The target is an HD domain-containing protein from unclassified Eubacteriales. Its binding site is largely helical, with a hydrophobic patch beside a cluster of basic side chains and several flanking loops.

Target sequence: MKNDIIQKIYILVEEECKSEHNIFGYDAWDYHILSVVKNSKIMAEKLNADKEIVEIAALLHDYAGIKNKDWYEEHHIYGANEADIILTELYYPREKIELVKKCIFSHRGSVVYDKLTNEEKCVTDADAMAHIDQVLSLLKLAYGLKGMGVNEGAKFVKAKLERSFNKMSKEAQEIMKEKYELAQKILK

Starting minibinder, 65 residues: MRRIELDPDSREGKEILPFLYFFFDDDDREHPDYQSRATELLAQNGYDVEFDPNGRFRIFRRLRQ

Folding the sequences together gives this model.
Amino acid sequence: MKNDIIQKIYILVEEECKSEHNIFGYDAWDYHILSVVKNSKIMAEKLNADKEIVEIAALLHDYAGIKNKDWYEEHHIYGANEADIILTELYYPREKIELVKKCIFSHRGSVVYDKLTNEEKCVTDADAMAHIDQVLSLLKLAYGLKGMGVNEGAKFVKAKLERSFNKMSKEAQEIMKEKYELAQKILK
Amino acid sequence: MRRIELDPDSREGKEILPFLYFFFDDDDREHPDYQSRATELLAQNGYDVEFDPNGRFRIFRRLRQ
């Protein structure tokens, strides 16, 4: 493979997801991060964004929260800092590092979507799109709580998918509409 | 009532915090009924949840006498 840096980042992030301190478990890798990477690449094609920047940002966007649960509430800030450290050690060009950091910071920030770069738009949309893809892991989380009723758990997941769908761009909504509507019918 | 903040590395933390972290992001504070239902469920399991003005949360285990 020509992109040794991307391969190293794949290995780094997956290994962190295997760690016992990762409170989300390996499902974070299998169901969330890989879905964000996939959807970010799809959005990069639609928005004519830099696929390399988008793929690296998608891989690293939740890294801080996976690495340190105490960082979860501020994971967009800690994540940008961790990405700087990782990419600097891999000799990634400074200008590209700053673009990746913007994507990580903005995926949770309050910045208006229309003012985002195309790369930031891709990652922001892909994070929301991934929630639709990972309905099974969301159900597992909901029913993992003792005392969660069948209908109650379905309502939690249904509502989460609705919020995620509504914050997507129109382009992302078009891609996810069929899967979203099917999920909404099943989760009644 | 005495309580301690939940340790995310505990068995309890691994069962509860991933649910709350994933389902209660920044947008979830816009839905008071959703927070109320989560709060009721946690109370049935012996936990308190506190939401700050930004919609972030802290989870506590109630201590038995």

The patch includes target Leu141, Leu145, Met148 and Phe156, and the basic cluster Lys160, Arg163 and Lys167. Every structure and effect on binding described here is computed, not measured. Each step edits the current lead, the best binder so far.

The first step changes proline 18 to glycine in the binder's first helix, where proline rests against target Ile23 and Phe24. The edit is predicted to be tolerated, without gain, so the starting design stays. Glycine only grazes those residues, suggesting that the proline's packing is dispensable.

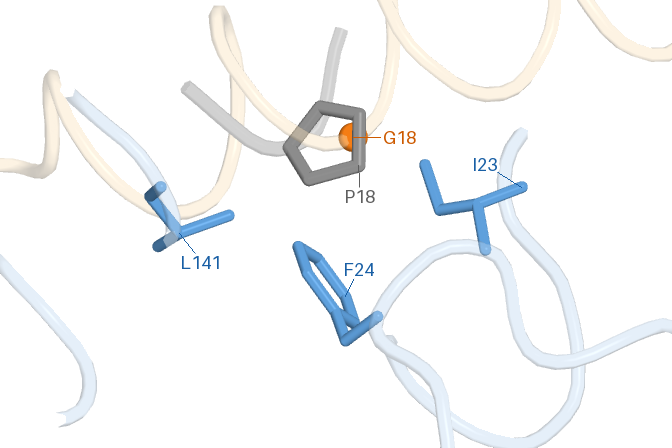
Proline 18 (gray) to glycine (orange), with target Ile23, Phe24 and Leu141 (blue). Here and below, any dashes link polar atoms that lie close in one sampled model; the text follows the consensus of the predictions, so the two can differ.

Next comes leucine 41 to phenylalanine in the third helix, where leucine touches target Leu145 and Met148. Predicted affinity increases greatly, making this the current lead. The ring keeps both contacts and reaches target Gly147, Glu152 and Phe156, probably covering the hydrophobic patch more fully.

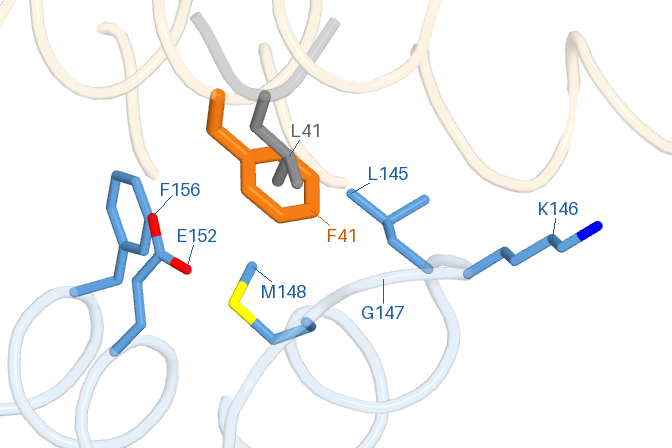
Leucine 41 to phenylalanine, with target Leu145, Met148 and Phe156.

Lysine 14 to glutamate reverses a charge in the first helix. The lysine touches target Ile23 and hydrogen-bonds to the backbone of target Glu20. Predicted affinity decreases sharply, and the edit is dropped. Glutamate cannot donate that bond and only brushes Ile23, which may explain the loss.

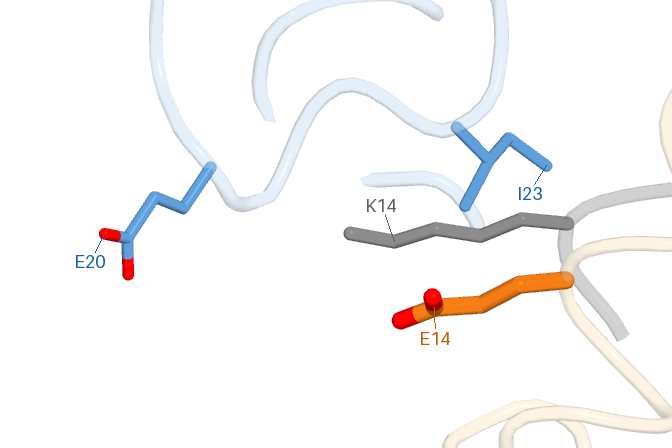
Lysine 14 to glutamate, with target Glu20 and Ile23.

The fourth step combines lysine 14 to glutamate with phenylalanine 19 to alanine and asparagine 45 to serine. Binder Phe19 lies against target Leu145, Met148 and Phe156, while Asn45, in the third helix, skims target Lys146 and Gly147. The combination is predicted to be advantageous, and all three edits enter the current lead.

The binder shifts: Glu14 forms a salt bridge with target Lys69, Ala19 meets target Leu141 and Leu145, and Ser45 hydrogen-bonds to the backbone of target Lys146. The shift may explain why glutamate now fits, though no single edit can take the credit.

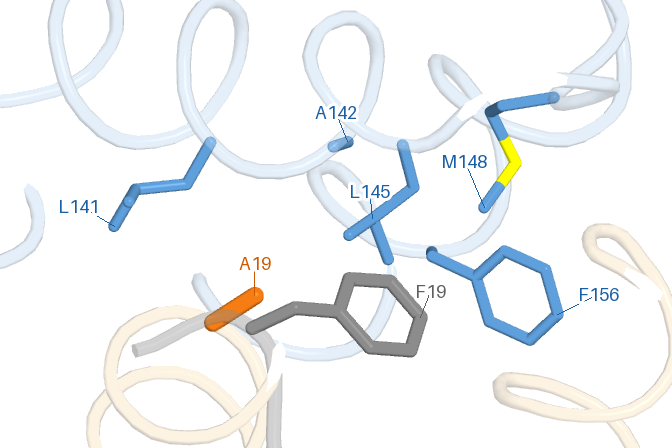
Phenylalanine 19 to alanine, with target Leu141, Leu145, Met148 and Phe156.

Glutamate 15 to tryptophan, aspartate 27 to histidine and serine 45 to asparagine follow. Binder Glu15 grazes target Leu145, Asp27 in the second helix pairs with target Lys167, and Ser45 holds its new hydrogen bond. The set is predicted to be severely damaging and is discarded. No reliable binding arrangement emerges; losing the salt bridge is one possible cause.

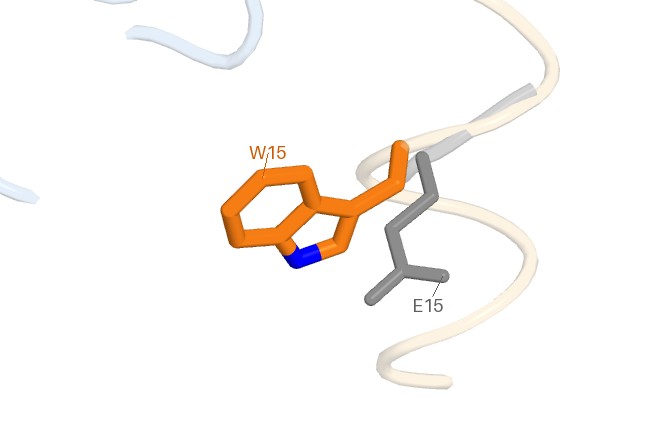
Glutamate 15 to tryptophan, overlaid on the lead's pose, with no target residue close enough to draw.

The next step makes glutamate 15 to isoleucine, phenylalanine 22 to tyrosine and phenylalanine 57 to tyrosine. Binder Phe22, in the first helix, nestles against target Phe24, His32 and Leu141. Binder Glu15 and the strand residue Phe57 merely brush target Leu145 and Glu73, respectively. Predicted affinity decreases steeply, so the lead stands. The variant cannot be placed confidently, perhaps because a hydroxyl at position 22 suits its largely nonpolar surroundings poorly.

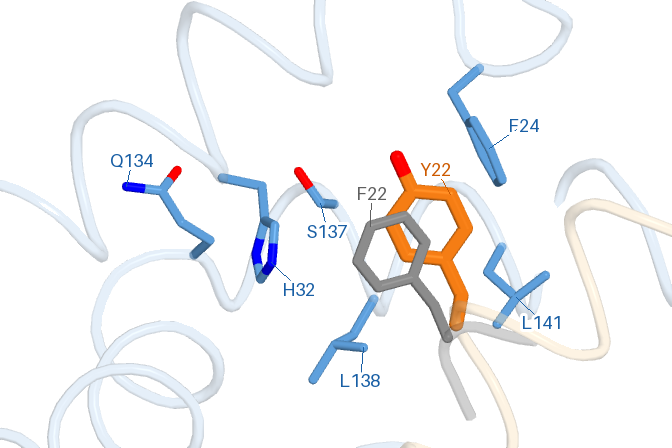
Phenylalanine 22 to tyrosine, with target Phe24, His32 and Leu141.

Phenylalanine 23 to methionine alters the end of the first helix, where the ring contacts target Leu138, Ala142, Phe156, Val157 and Lys160. Predicted affinity increases, and the edit joins the current lead. Methionine keeps the Phe156, Val157 and Lys160 contacts, while binder Leu17, Tyr21 and Phe24 gain packing against target Ile23, Glu73 and Arg163, respectively. A flexible side chain may let its neighbours settle better.

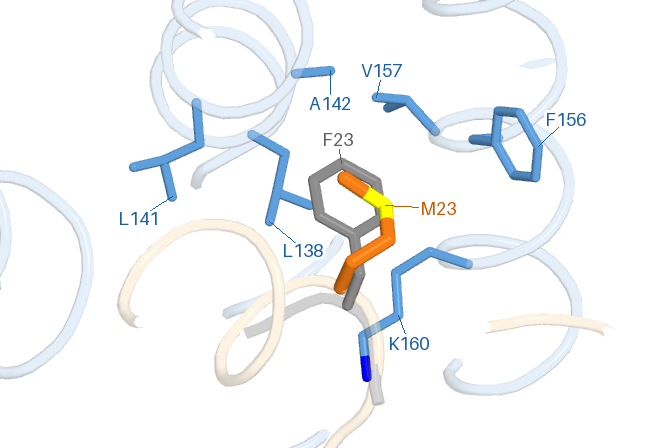
Phenylalanine 23 to methionine, with target Leu138, Phe156, Val157 and Lys160.

Aspartate 28 to serine changes a second-helix residue that forms salt bridges with target Lys160 and Arg163. This is predicted to be highly damaging and is not kept. The binder has no dependable placement, suggesting that a neutral hydroxyl cannot replace a carboxylate between these positive charges.

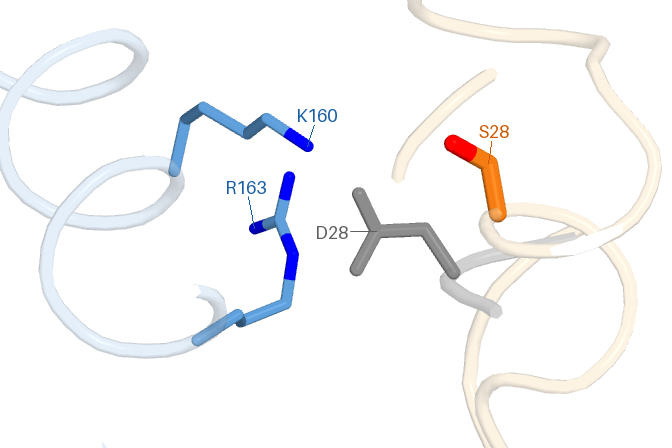
Aspartate 28 to serine, overlaid on the lead's pose, with target Lys160 and Arg163.

Glutamate 15 to alanine comes with aspartate 25 to arginine and glutamate 30 to leucine. Both glutamates are peripheral, whereas Asp25, in a binder loop, pairs with target Lys160 and Lys167. Predicted affinity decreases greatly, leaving the lead unchanged. The complex becomes uncertain, plausibly because those lysines repel arginine.

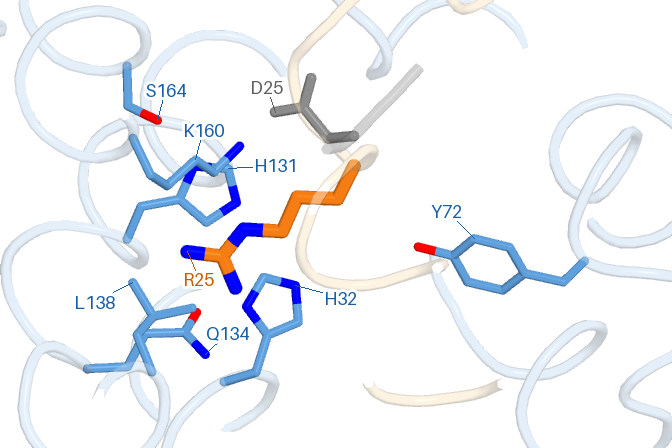
Aspartate 25 to arginine, overlaid on the lead's pose, with target His131 and Lys160.

The tenth step joins leucine 17 to glutamine, alanine 19 to tyrosine and aspartate 25 to tryptophan. Binder Leu17 touches target Ile23 and Lys69, Ala19 meets the hydrophobic patch, and Asp25 bridges the cluster's lysines. These edits are predicted to be strongly damaging and are dropped. Tyr19 hydrogen-bonds to the target backbone at Leu141 and Leu145, but Gln17 scarcely touches the target, and Trp25 moves to target Tyr72 and Glu73. Lost salt bridges, including that of binder Glu14, probably outweigh the gains.

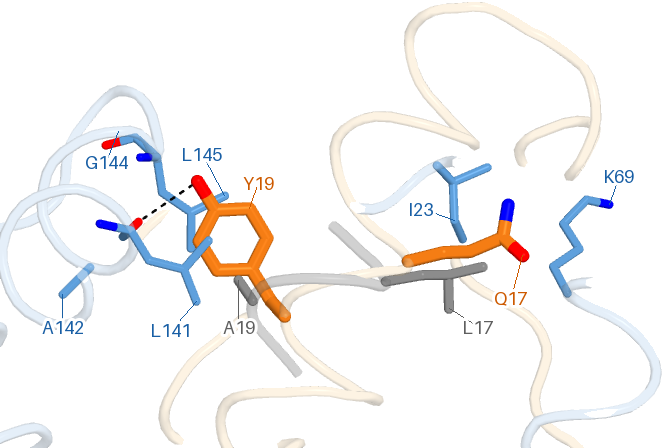
Alanine 19 to tyrosine and leucine 17 to glutamine, with target Ile23, Lys69, Leu141 and Leu145.

Phenylalanine 22 to alanine trims the side chain facing target Phe24, His32 and Leu141. Predicted affinity decreases sharply, so phenylalanine stays. No convincing complex is found, and a methyl group is probably too small to fill this space.

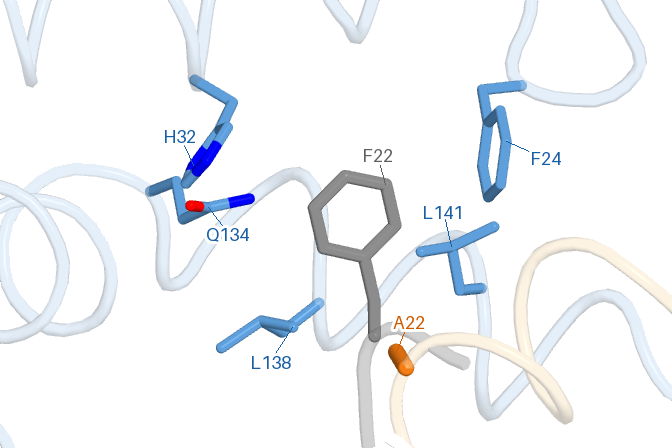
Phenylalanine 22 to alanine, overlaid on the lead's pose, with target Phe24, His32 and Leu141.

Next are tyrosine 21 to phenylalanine, glutamate 40 to glutamine and phenylalanine 57 to threonine. Binder Tyr21 sits against target Phe24, Tyr72 and Glu73, hydrogen-bonding to the glutamate. Binder Glu40 touches target Phe156, and Phe57 is marginal. The trio is predicted to be very damaging and is set aside. Placement is unreliable; the missing tyrosine hydroxyl may matter, but its effect is not isolated.

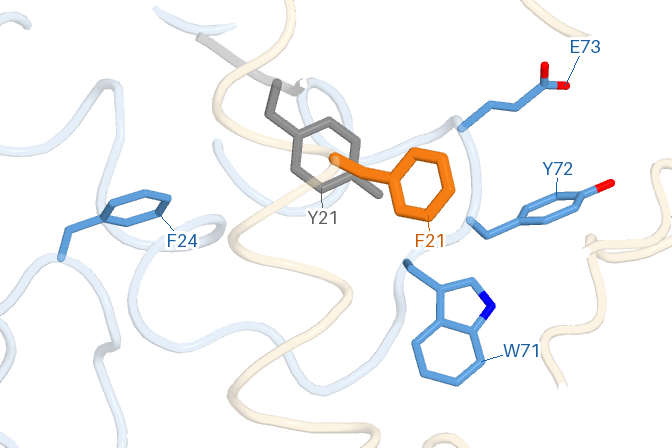
Tyrosine 21 to phenylalanine, with target Phe24, Tyr72 and Glu73.

Phenylalanine 41 to tyrosine adds a hydroxyl to the ring lying among target Ala142, Leu145, Met148 and Phe156. Predicted affinity decreases greatly, and the lead holds. The binder finds no clear position, perhaps because burying a polar group in this patch is costly.

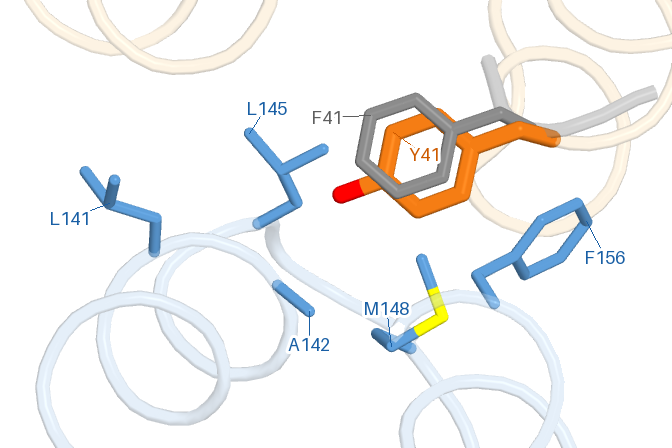
Phenylalanine 41 to tyrosine, overlaid on the lead's pose, with target Ala142, Leu145, Met148 and Phe156.

Tyrosine 21 to alanine, aspartate 27 to leucine and phenylalanine 41 to lysine change residues facing target Tyr72, Lys167 and the hydrophobic patch, respectively. The result is predicted to be severely damaging and is rejected. There is no trustworthy structure, but lost ring packing, a lost salt bridge and a buried charge could all contribute.

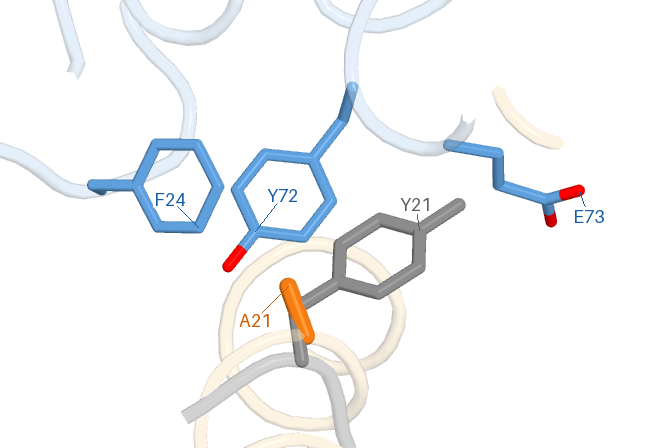
Tyrosine 21 to alanine, overlaid on the lead's pose, with target Phe24, Tyr72 and Glu73.

Another step makes proline 18 to alanine, phenylalanine 22 to methionine and tyrosine 34 to alanine. Binder Pro18 and Phe22 both touch target Phe24, while Tyr34 has no consistent target contact. The edits are predicted to be tolerated, though they do not displace the lead. Ala18 keeps the proline's contacts, and Met22 reaches target Phe24 and Leu141, apparently supplying the nonpolar bulk that alanine lacks there.

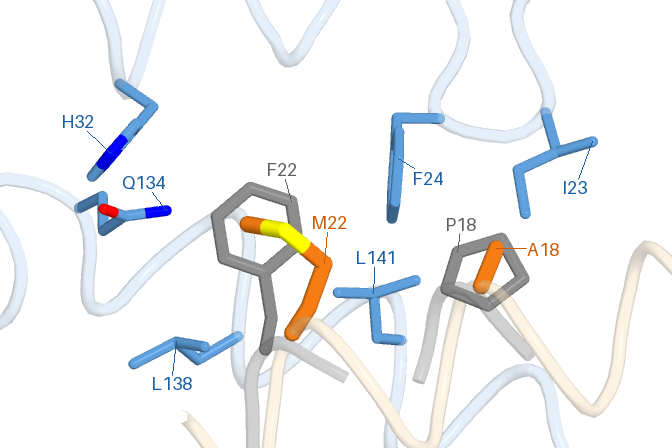
Phenylalanine 22 to methionine and proline 18 to alanine, with target Ile23, Phe24 and Leu141.

Tyrosine 21 to phenylalanine returns alongside phenylalanine 24 to lysine and glutamate 40 to leucine. The original residues contact target Glu73, Arg163 and Phe156, respectively. Predicted affinity decreases steeply, and none is kept. The binding geometry is unresolved; a new lysine near the basic cluster may add repulsion to the loss of the tyrosine's hydrogen bond.

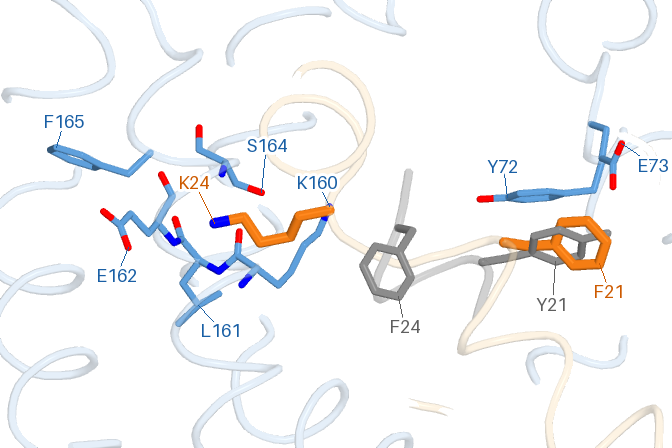
Tyrosine 21 to phenylalanine and phenylalanine 24 to lysine, overlaid on the lead's pose, with target Tyr72, Glu73 and Lys160.

Aspartate 9 to leucine accompanies tyrosine 21 to methionine and aspartate 26 to glutamine. Asp9, in a binder loop, pairs with target Lys69, Tyr21 bonds to target Glu73, and Asp26 touches target Arg108. Together the edits are predicted to be highly damaging, so the lead remains. No firm placement results, possibly reflecting the removal of both a ring and acids near basic residues.

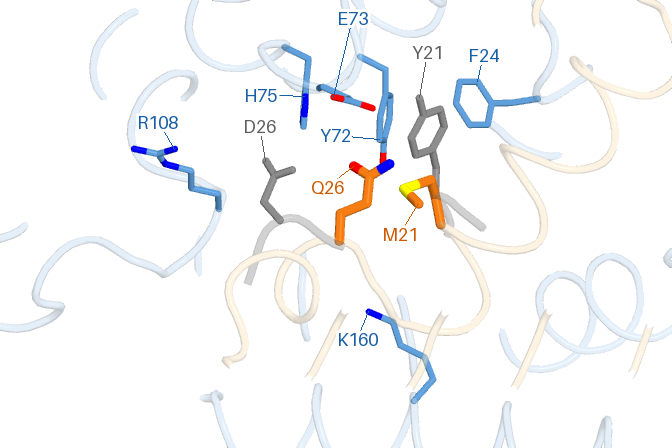
Tyrosine 21 to methionine and aspartate 26 to glutamine, overlaid on the lead's pose, with target Tyr72, Glu73 and Arg108.

Tyrosine 21 to isoleucine, aspartate 28 to glutamate and phenylalanine 41 to leucine alter contacts with target Tyr72, the basic cluster and the hydrophobic patch, respectively. Predicted affinity decreases greatly, and the set is dropped. The complex cannot be modelled with confidence. Undoing the earlier gain at position 41 probably contributes, and glutamate's longer reach cannot be judged separately.

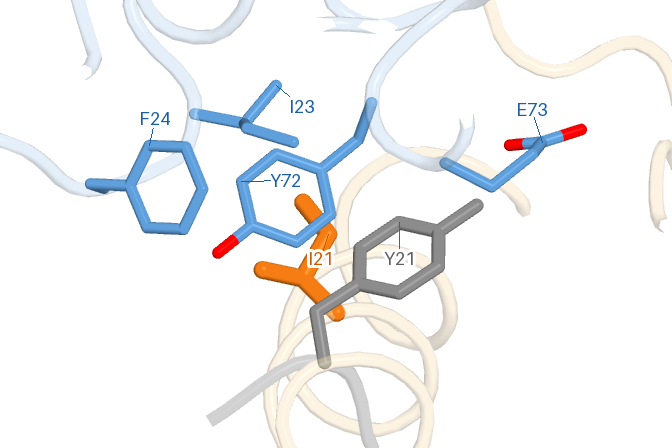
Tyrosine 21 to isoleucine, with target Ile23, Phe24, Tyr72 and Glu73.

The best design overall carries lysine 14 to glutamate, phenylalanine 19 to alanine, phenylalanine 23 to methionine, leucine 41 to phenylalanine and asparagine 45 to serine. Its predicted affinity is far above that of the start, and its interface is modelled confidently.

Final sequence: MRRIELDPDSREGEEILPALYFMFDDDDREHPDYQSRATEFLAQSGYDVEFDPNGRFRIFRRLRQ

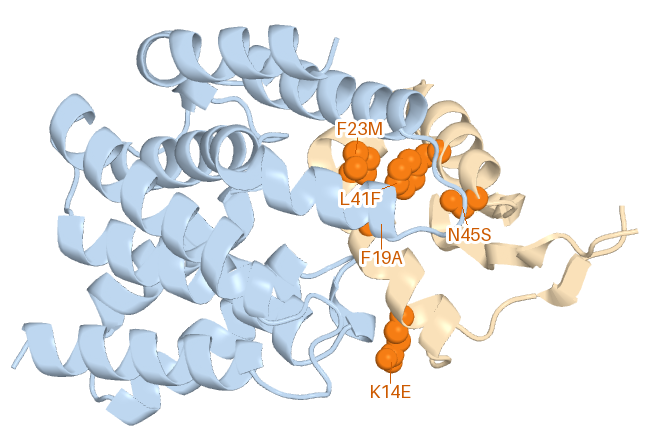
The final complex, with the target pale blue, the binder pale orange and the changed side chains as orange spheres.

Against this target, the predictions favor well-fitted nonpolar side chains beside an acidic stretch. On the binder, that means phenylalanine at 41 rather than leucine or tyrosine, methionine at 23, and nonpolar bulk at 22, where methionine is tolerated alongside other edits. Binder Asp28 should face target Lys160 and Arg163. Support for binder Asp25, Asp27 and Tyr21 is consistent but comes only from combined edits. Glu14, Ala19 and Ser45 are favored as a group, while position 18 accepts small replacements.

The predictions argue against shrinking position 22 to alanine, introducing Glu14 alone, putting polar groups into the hydrophobic patch, and replacing the acids that face the basic cluster with neutral or positive side chains.